Student: A proline in a target loop stands out at this site, with residues from several parts of the nanobody gathered around it. The target is a RelE/ParE family toxin from a Chloroflexota bacterium.

Target: MSSQDLTLPLRPFHEGAEFSLSFYERRGGASSIADFLAGLARKDRAVLAAHLERVAEHGPLYNPAKSTPLTSYDFLEFRGSGQQRVFWCYASGRRIVLLHGFTKKSSQTPRRELNRGERLRSELRSEIGE

Starting nanobody: QVQLVESGGGSVQAGGSLRLSCAASGRTSGIYAMAWFRQAPGKERENVAVIDWKVNYTYYAESVKGRFTISRDNAKNTVYLQMNSLKPEDTAVYYCAALVILDPSKPSGDTELYWGQGTQVTVSS

Predicted structure:
């Protein structure tokens, strides 16, 4: 079996000058973040995509108000227009892996979304060693 | 509340150097990044450099890459901007900013941006 048949669970999203952005993709091609993006209204998707492109080109700190840590979690969040959130993490080799996206319906992030982020982060860690 | 005090501004000839400092005080435990912005007369305030408060990631505006270096001293809650090879177009009021998670006990807590009062940098040709 070639090493490419066992390749990393990463679907390329955008290559930039500072970082490569990828979606985490489970075996069988399931990707929570890809499904989230596909379900957004066109305007919301455009705003979020523009932010992600700028993150790839300049790094997540180009707009530090939209790139915040999550206390007690081994991943961070990007903030889209208003209520969109994307969980993500750094990986070696100047990579950023997008894990999970959702739209908040209240001021608090639902525990279900945080638990899903933790599960996806843990799966990624076992697949890539980090 | 976080209070930010900038220092180190002044006048210098083109090609010269200055080092800015910004000390944070108050409820500083929620700081997750600190930054320098600048605003020239008649222009919008722009992000110059940002430093993550925990890991070694930085951002620089393209116009200052290779000339400016942001650094931090977490024990003193202080951020620095070393500005080398200064040009007249670097003339501006420089503002320190702190990005703060207001309630660190919440996993996705609200954040706020705090500003200093600014320090003038003037670069003459």
């Amino acid at each position: 079996m070639s090493s490419q048949d066992l390749t990393l669970p990463l679907r390329p999203f955008h290559e930039g000058a500072e970082f490569s952005l990828s979606f985490y993709e489970r075996r069988g091609g399931a990707s929570s973040i890809a499904d989230f993006l596909a379900g957004l209204a066109r305007k919301d998707r455009a705003v979020l995509a523009a932010h992600l492109e700028r993150v790839a080109e300049h790094g997540p700190l180009y707009n530090p108000a939209k790139s915040t840590p999550l206390t007690s979690y081994d991943f961070l969040e990007f903030r889209g227009s208003g209520q969109q959130r994307v969980f993500w993490c750094y990986a070696s080799g100047r990579r950023i892996v997008l894990l999970h996206g959702f739209t908040k319906k209240s001021s608090q992030t639902p525990r279900r979304e945080l638990n899903r982020g933790e599960r996806l982060r843990s799966e990624l860690r076992s697949e890539i060693g980090e | 509340q976080v209070q930010l005090v900038e220092s180190g501004g002044g006048s210098v000839q083109a090609g010269g150097s200055l080092r800015l400092s910004c000390a944070a005080s108050g409820r500083t435990s929620g700081i997750y990044a600190m930054a320098w912005f600048r605003q020239a007369p008649g222009k919008e305030r722009e992000n110059v450099a940002v430093i993550d408060w925990k890991v070694n990631y930085t951002y620089y505006a393209e116009s200052v890459k290779g000339r400016f270096t942001i650094s931090r001293d977490n024990a003193k809650n202080t951020v620095y901007l070393q500005m080398n090879s200064l040009k007249p177009e670097d003339t501006a009021v420089y503002y320190c900013a702190a990005l703060v998670i207001l309630d660190p006990s919440k996993p996705s807590g609200d954040t706020e941006l705090y500003w200093g009062q600014g320090t003038q940098v003037t670069v003459s040709s």

Tutor: That is the target's Pro64, numbering each chain sequentially rather than by an antibody scheme. Every structure and effect on binding here comes from computation, not experiment. Each mutant is made from the best design so far, the template.

Student: Is Y57F with S108P worth synthesizing for tighter binding?

Tutor: No, it is predicted to bind far worse. In the template, the binder's Tyr57 rests on the target's Tyr90, and Ser108 in CDR3 hydrogen-bonds to the target's Glu77 and Thr109. Both hydroxyls disappear and the mutant has no reliable placement, so neither replacement can be singled out.

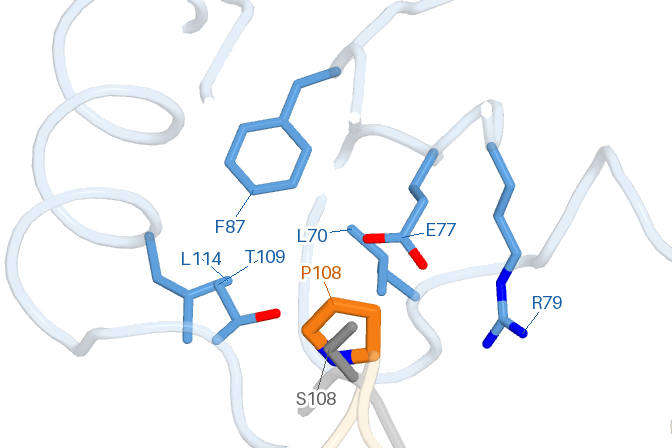
S108P, with the old side chain gray, the new one orange, and target residues including Glu77 and Thr109 blue. Dashes in these pictures mark polar contacts in a single prediction; the description keeps to bonds found in a majority of the models.

Student: What is Y59M likely to do to binding?

Tutor: It is expected to diminish it greatly. Tyr59 in CDR2 lies against the target's His58, Leu61 and Tyr62. With methionine no convincing complex emerges, perhaps because a flexible chain cannot replace that broad ring.

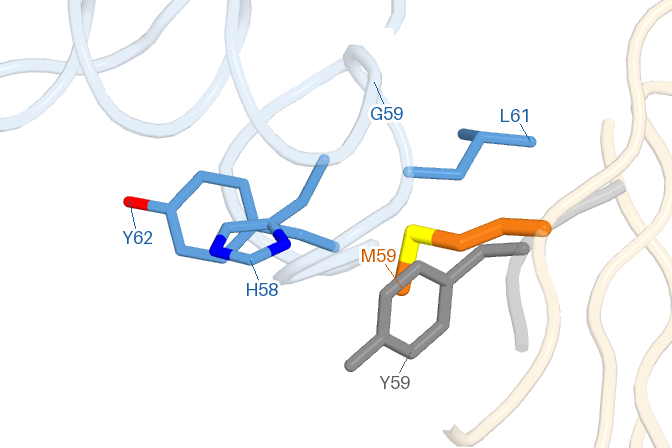
Y59M beside the target's His58, Leu61 and Tyr62.

Student: Does Y32F with D52Y undermine what the template does well?

Tutor: Yes, severely, in the prediction. Tyr32 in CDR1 hydrogen-bonds to the target's Pro64 backbone and touches Thr68 and Pro69, while the binder's Asp52 grazes target Leu61. The missing hydroxyl or the added bulk could be responsible, but the pose is too uncertain to tell.

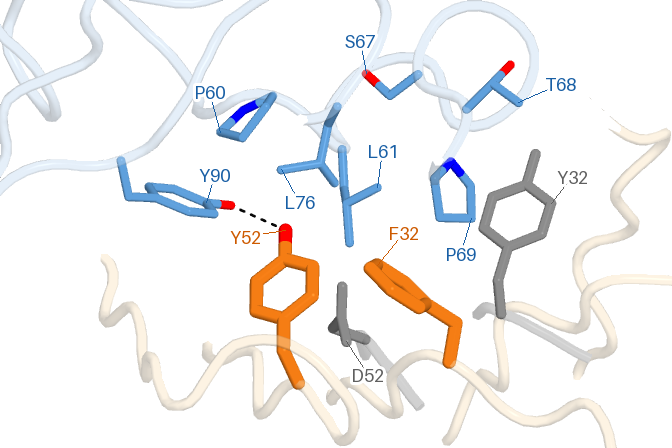
Y32F and D52Y near the target's Leu61, Thr68 and Pro69.

Student: Does Y59E with P104L weaken the interaction?

Tutor: Yes, the modelled interaction weakens sharply, leaving no dependable pose. Glutamate puts a charge where the ring meets a largely nonpolar patch. Leucine may also reshape CDR3, where Pro104's backbone hydrogen-bonds to the target's Thr71.

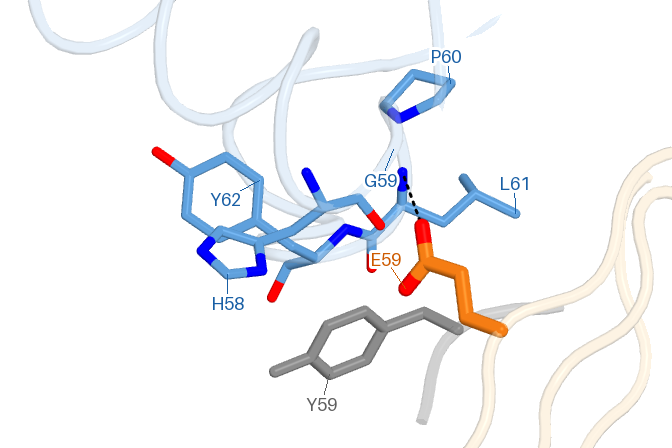
Y59E beside the target's His58, Leu61 and Tyr62.

Student: Is V50F predicted to be the better binder?

Tutor: No, predicted far worse. The binder's Val50 fits against the target's Leu61 and Pro64. Phenylalanine may crowd that space, though the mutant cannot be placed with confidence.

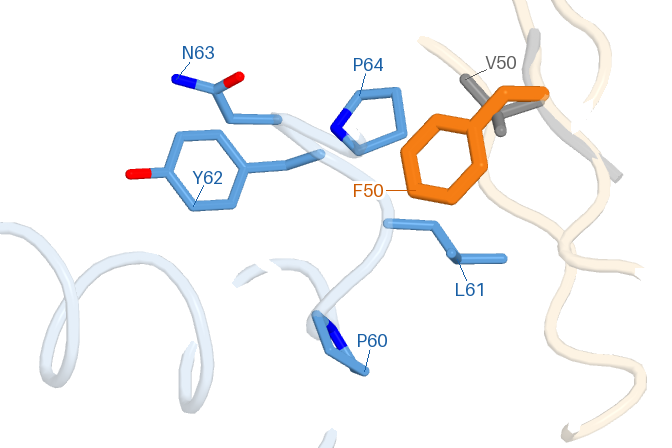
V50F laid onto the template's pose, near the target's Leu61 and Pro64.

Student: Would S108A be worth making?

Tutor: No, its computed binding is much poorer, and its position is unresolved. Alanine removes only the hydroxyl, suggesting that serine's bonds to the target's Glu77 and Thr109 matter in this template.

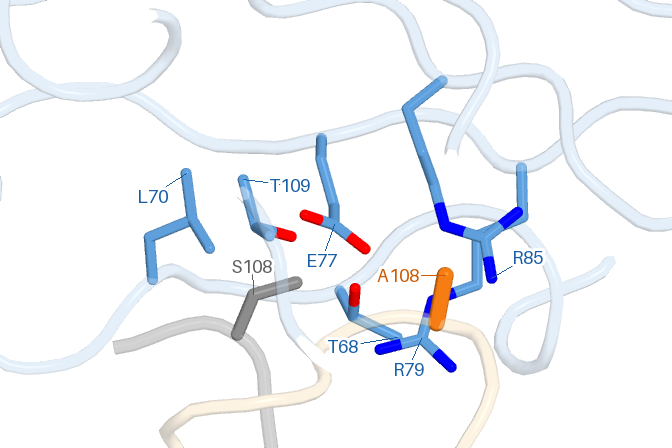
S108A laid onto the template's pose, near the target's Glu77 and Thr109.

Student: What should I expect from P107G?

Tutor: Diminished binding, by prediction. The binder's Pro107 nestles against the target's Tyr73 and Leu114, whereas glycine only brushes Leu70, Thr71 and Leu114. Losing the ring probably costs both nonpolar contact and loop stiffness.

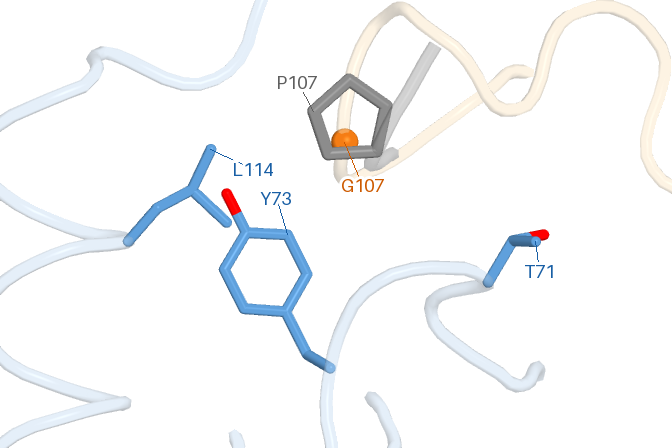
P107G near the target's Thr71, Tyr73 and Leu114.

Student: Does Y57F with S108D undermine the template?

Tutor: Yes, the predicted loss is large, with no trustworthy pose. Phenylalanine keeps a ring for the target's Tyr90, while aspartate could repel the target's Glu77, but their effects are not separated.

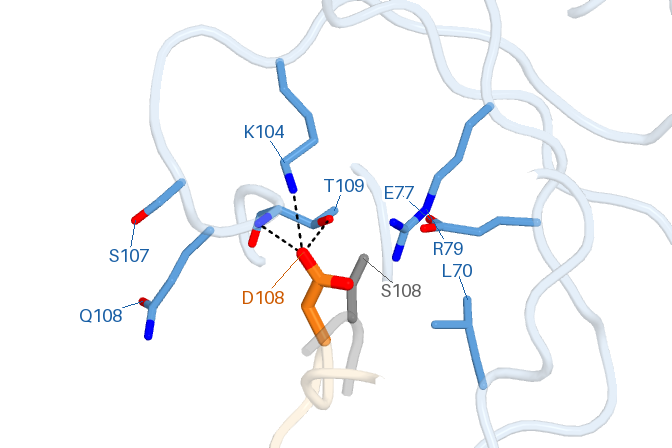
S108D near the target's Glu77, Arg79 and Thr109.

Student: Does S108R weaken the interaction?

Tutor: Yes, it is predicted to weaken greatly, and no clear binding mode emerges. Arginine could complement the target's Glu77, but it may be too long for serine's niche, and the target's positive Arg79 is close.

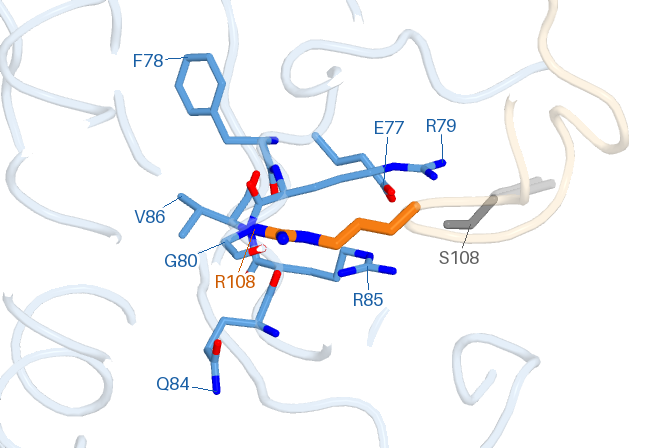
S108R laid onto the template's pose, near the target's Glu77 and Arg79.

Student: Is Y32G with Y57G the better binder?

Tutor: No, predicted far worse. Without the rings, the bond to the target's Pro64 disappears, and only faint contacts with its Pro69, Leu61 and Tyr90 remain at these positions. The binder's Leu99 and Ile101 also lose their hold on target Pro64, Ala65 and Pro69, although its Asp52 settles against Leu61.

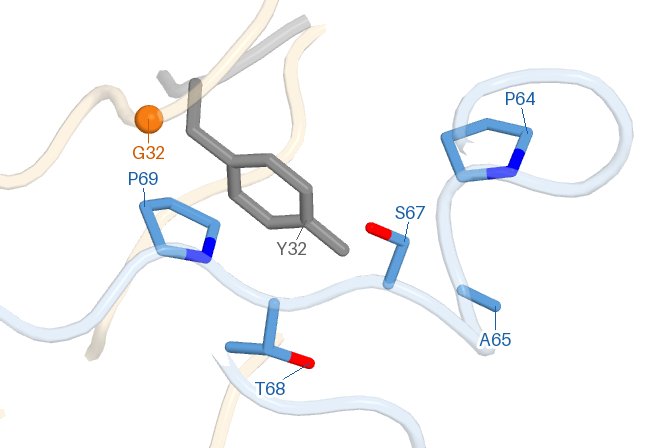
Y32G near the target's Pro64, Thr68 and Pro69.

Student: Is V55Q worth synthesizing?

Tutor: Yes, likely worth it: predicted binding improves, and this mutant becomes the template. Val55 in CDR2 has no consistent target contact, and glutamine merely skims the target's Tyr90, so the contacts don't explain the gain.

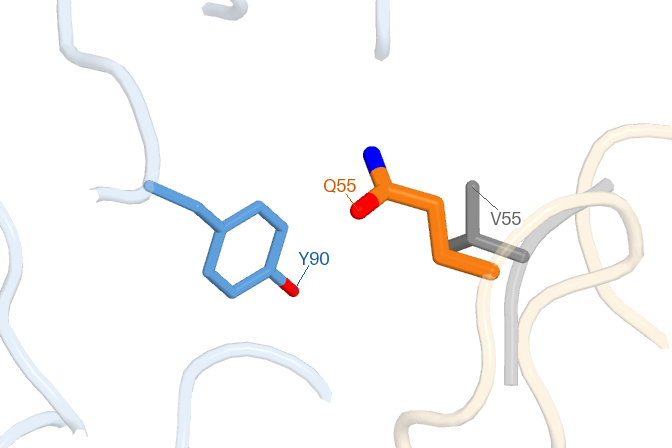
V55Q near the target's Tyr90.

Student: What is Y32L with S108L likely to do?

Tutor: Greatly diminish predicted binding, leaving the pose uncertain. Leucine side chains cannot supply the hydrogen bonds to the target's Pro64, Glu77 and Thr109, so either replacement could contribute.

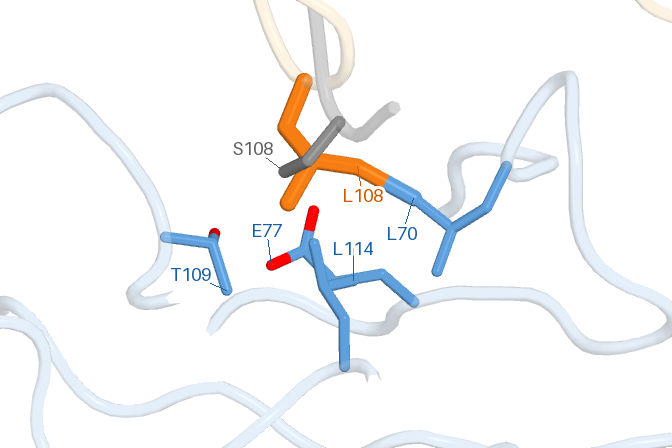
S108L near the target's Leu70, Glu77 and Thr109.

Student: Does Y32L with P107F undermine the template's strengths?

Tutor: Yes, it is computed to be far worse, with no credible placement. Leucine again lacks the hydroxyl for the target's Pro64, and phenylalanine may fit poorly where proline meets the target's Tyr73 and Leu114.

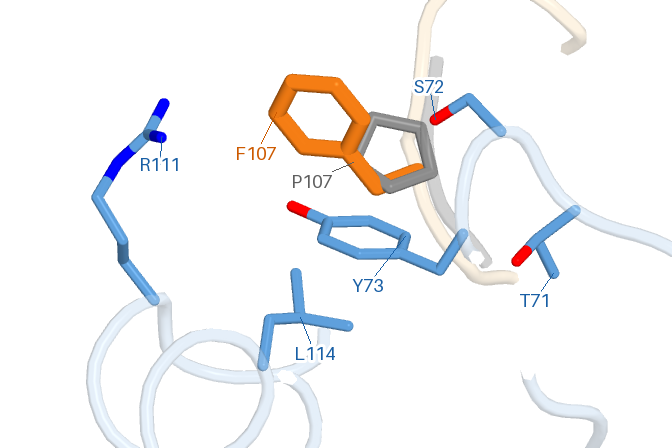
P107F near the target's Tyr73 and Leu114.

Student: Does S108G weaken the interaction?

Tutor: No, the modelled interaction tightens, and S108G joins V55Q in the template. Serine's bonds to the target's Glu77 and Thr109 give way to bonds from glycine's backbone to Arg79 and Lys104. The binder's Pro107 gains a backbone bond to target Thr109, while Pro104 loses its bond to Thr71. Since alanine fares poorly, glycine's backbone freedom probably matters more than size alone.

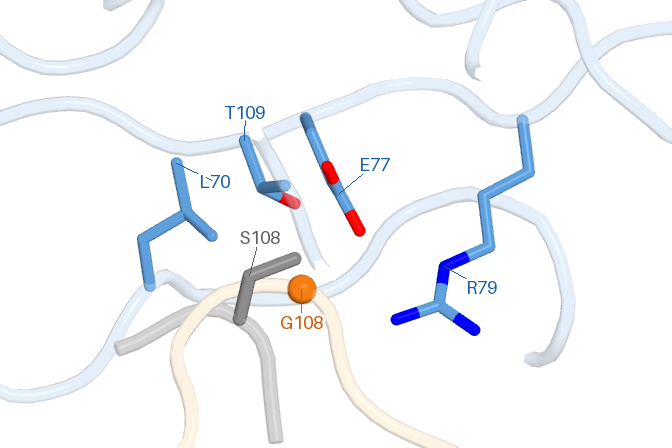
S108G near the target's Glu77, Arg79 and Thr109.

Student: Is Y57H with L99W the better binder?

Tutor: Yes, predicted better, and both replacements carry forward. In this template Tyr57 touches the target's Phe19 and Tyr90; histidine keeps only Tyr90. Tryptophan in CDR3 covers the target's Pro64 and Ala65 as leucine does, with a broader face. The binder's Tyr32 and Ala33 gain packing against Pro64 as Val50 loses it, and Asp52 meets target Leu61. Neither replacement earns the credit alone.

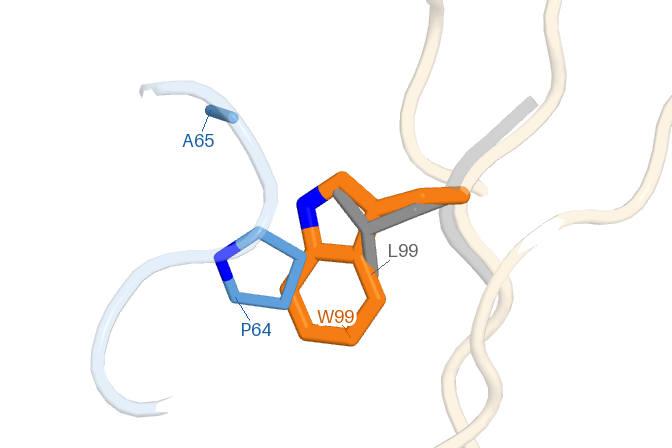
L99W beside the target's Pro64 and Ala65.

Student: Is W99R worth making for tighter binding?

Tutor: No, it is expected to bind worse. Arginine keeps the target's Ala65 but loses Pro64, and the binder's Ala33 and Asp52 lose their contacts too. A nonpolar surface seems to suit that proline better than a charged chain.

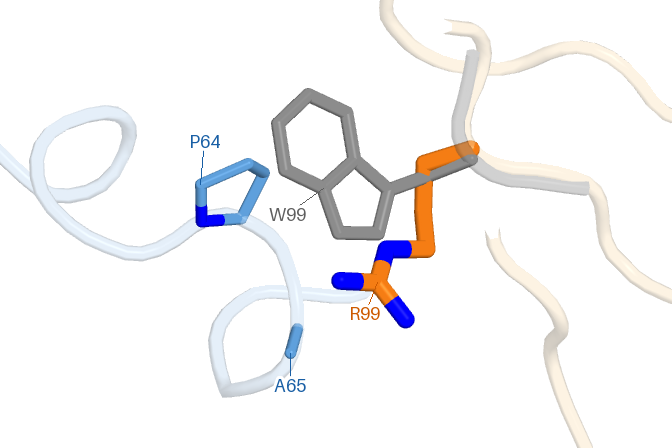
W99R beside the target's Pro64 and Ala65.

Student: What is A33I with G108S likely to do?

Tutor: Diminish computed binding sharply. Isoleucine in CDR1 reaches the target's Leu61 as well as Pro64, and the binder's Val50 regains Pro64. However, its Tyr32 loses both bond and packing there, and Asp52 leaves Leu61. Serine bonds to target Thr109 in place of glycine's Arg79 and Lys104. Crowding, altered loop shape or both may be responsible.

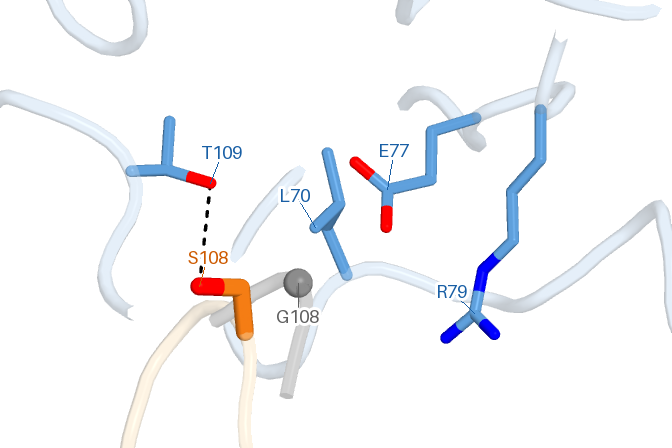
G108S near the target's Glu77, Arg79 and Thr109.

Student: Does Y32S with P104L undermine the template?

Tutor: Yes, it is predicted far worse and adopts a different pose. Serine bonds to the target's Pro69 backbone and touches Thr71, abandoning tyrosine's hold on Pro64. Leucine loses proline's contact with target Thr71 and finds no lasting partner. Either replacement could drive the shift.

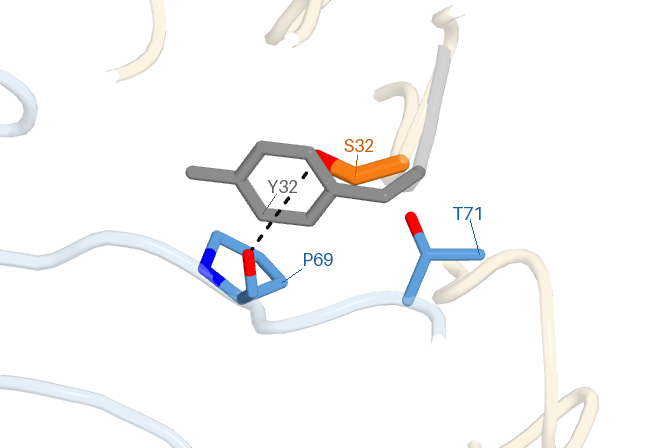
Y32S with the template laid onto the new pose, near the target's Pro69 and Thr71.

Student: Which design is best overall?

Tutor: The one carrying V55Q, Y57H, L99W and S108G, predicted to bind far better than the start, with a confidently modelled interface.

Final nanobody: QVQLVESGGGSVQAGGSLRLSCAASGRTSGIYAMAWFRQAPGKERENVAVIDWKQNHTYYAESVKGRFTISRDNAKNTVYLQMNSLKPEDTAVYYCAAWVILDPSKPGGDTELYWGQGTQVTVSS

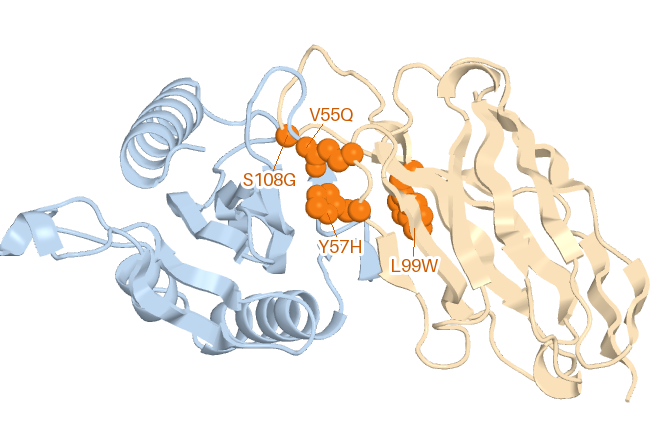
The final complex, with the target pale blue, the binder pale orange, and side chains that differ from the start as orange spheres.

Student: So what does this target want from a binder?

Tutor: The predictions favor rings around the target's Leu61 and Pro64. On the binder, that means Tyr32 with its hydrogen-bonding hydroxyl, Tyr59, and Trp99, whose gain comes together with His57. They favor keeping the neighboring Ala33 and Val50 compact, and glutamine at 55 for unclear reasons. In CDR3, they favor Pro107 against the target's Tyr73 and Leu114, followed by Gly108 offering its backbone to the target's Arg79 and Lys104. They disfavor stripping away those rings, adding bulk at binder position 50, placing arginine at 99, or putting alanine or a large or charged side chain at 108.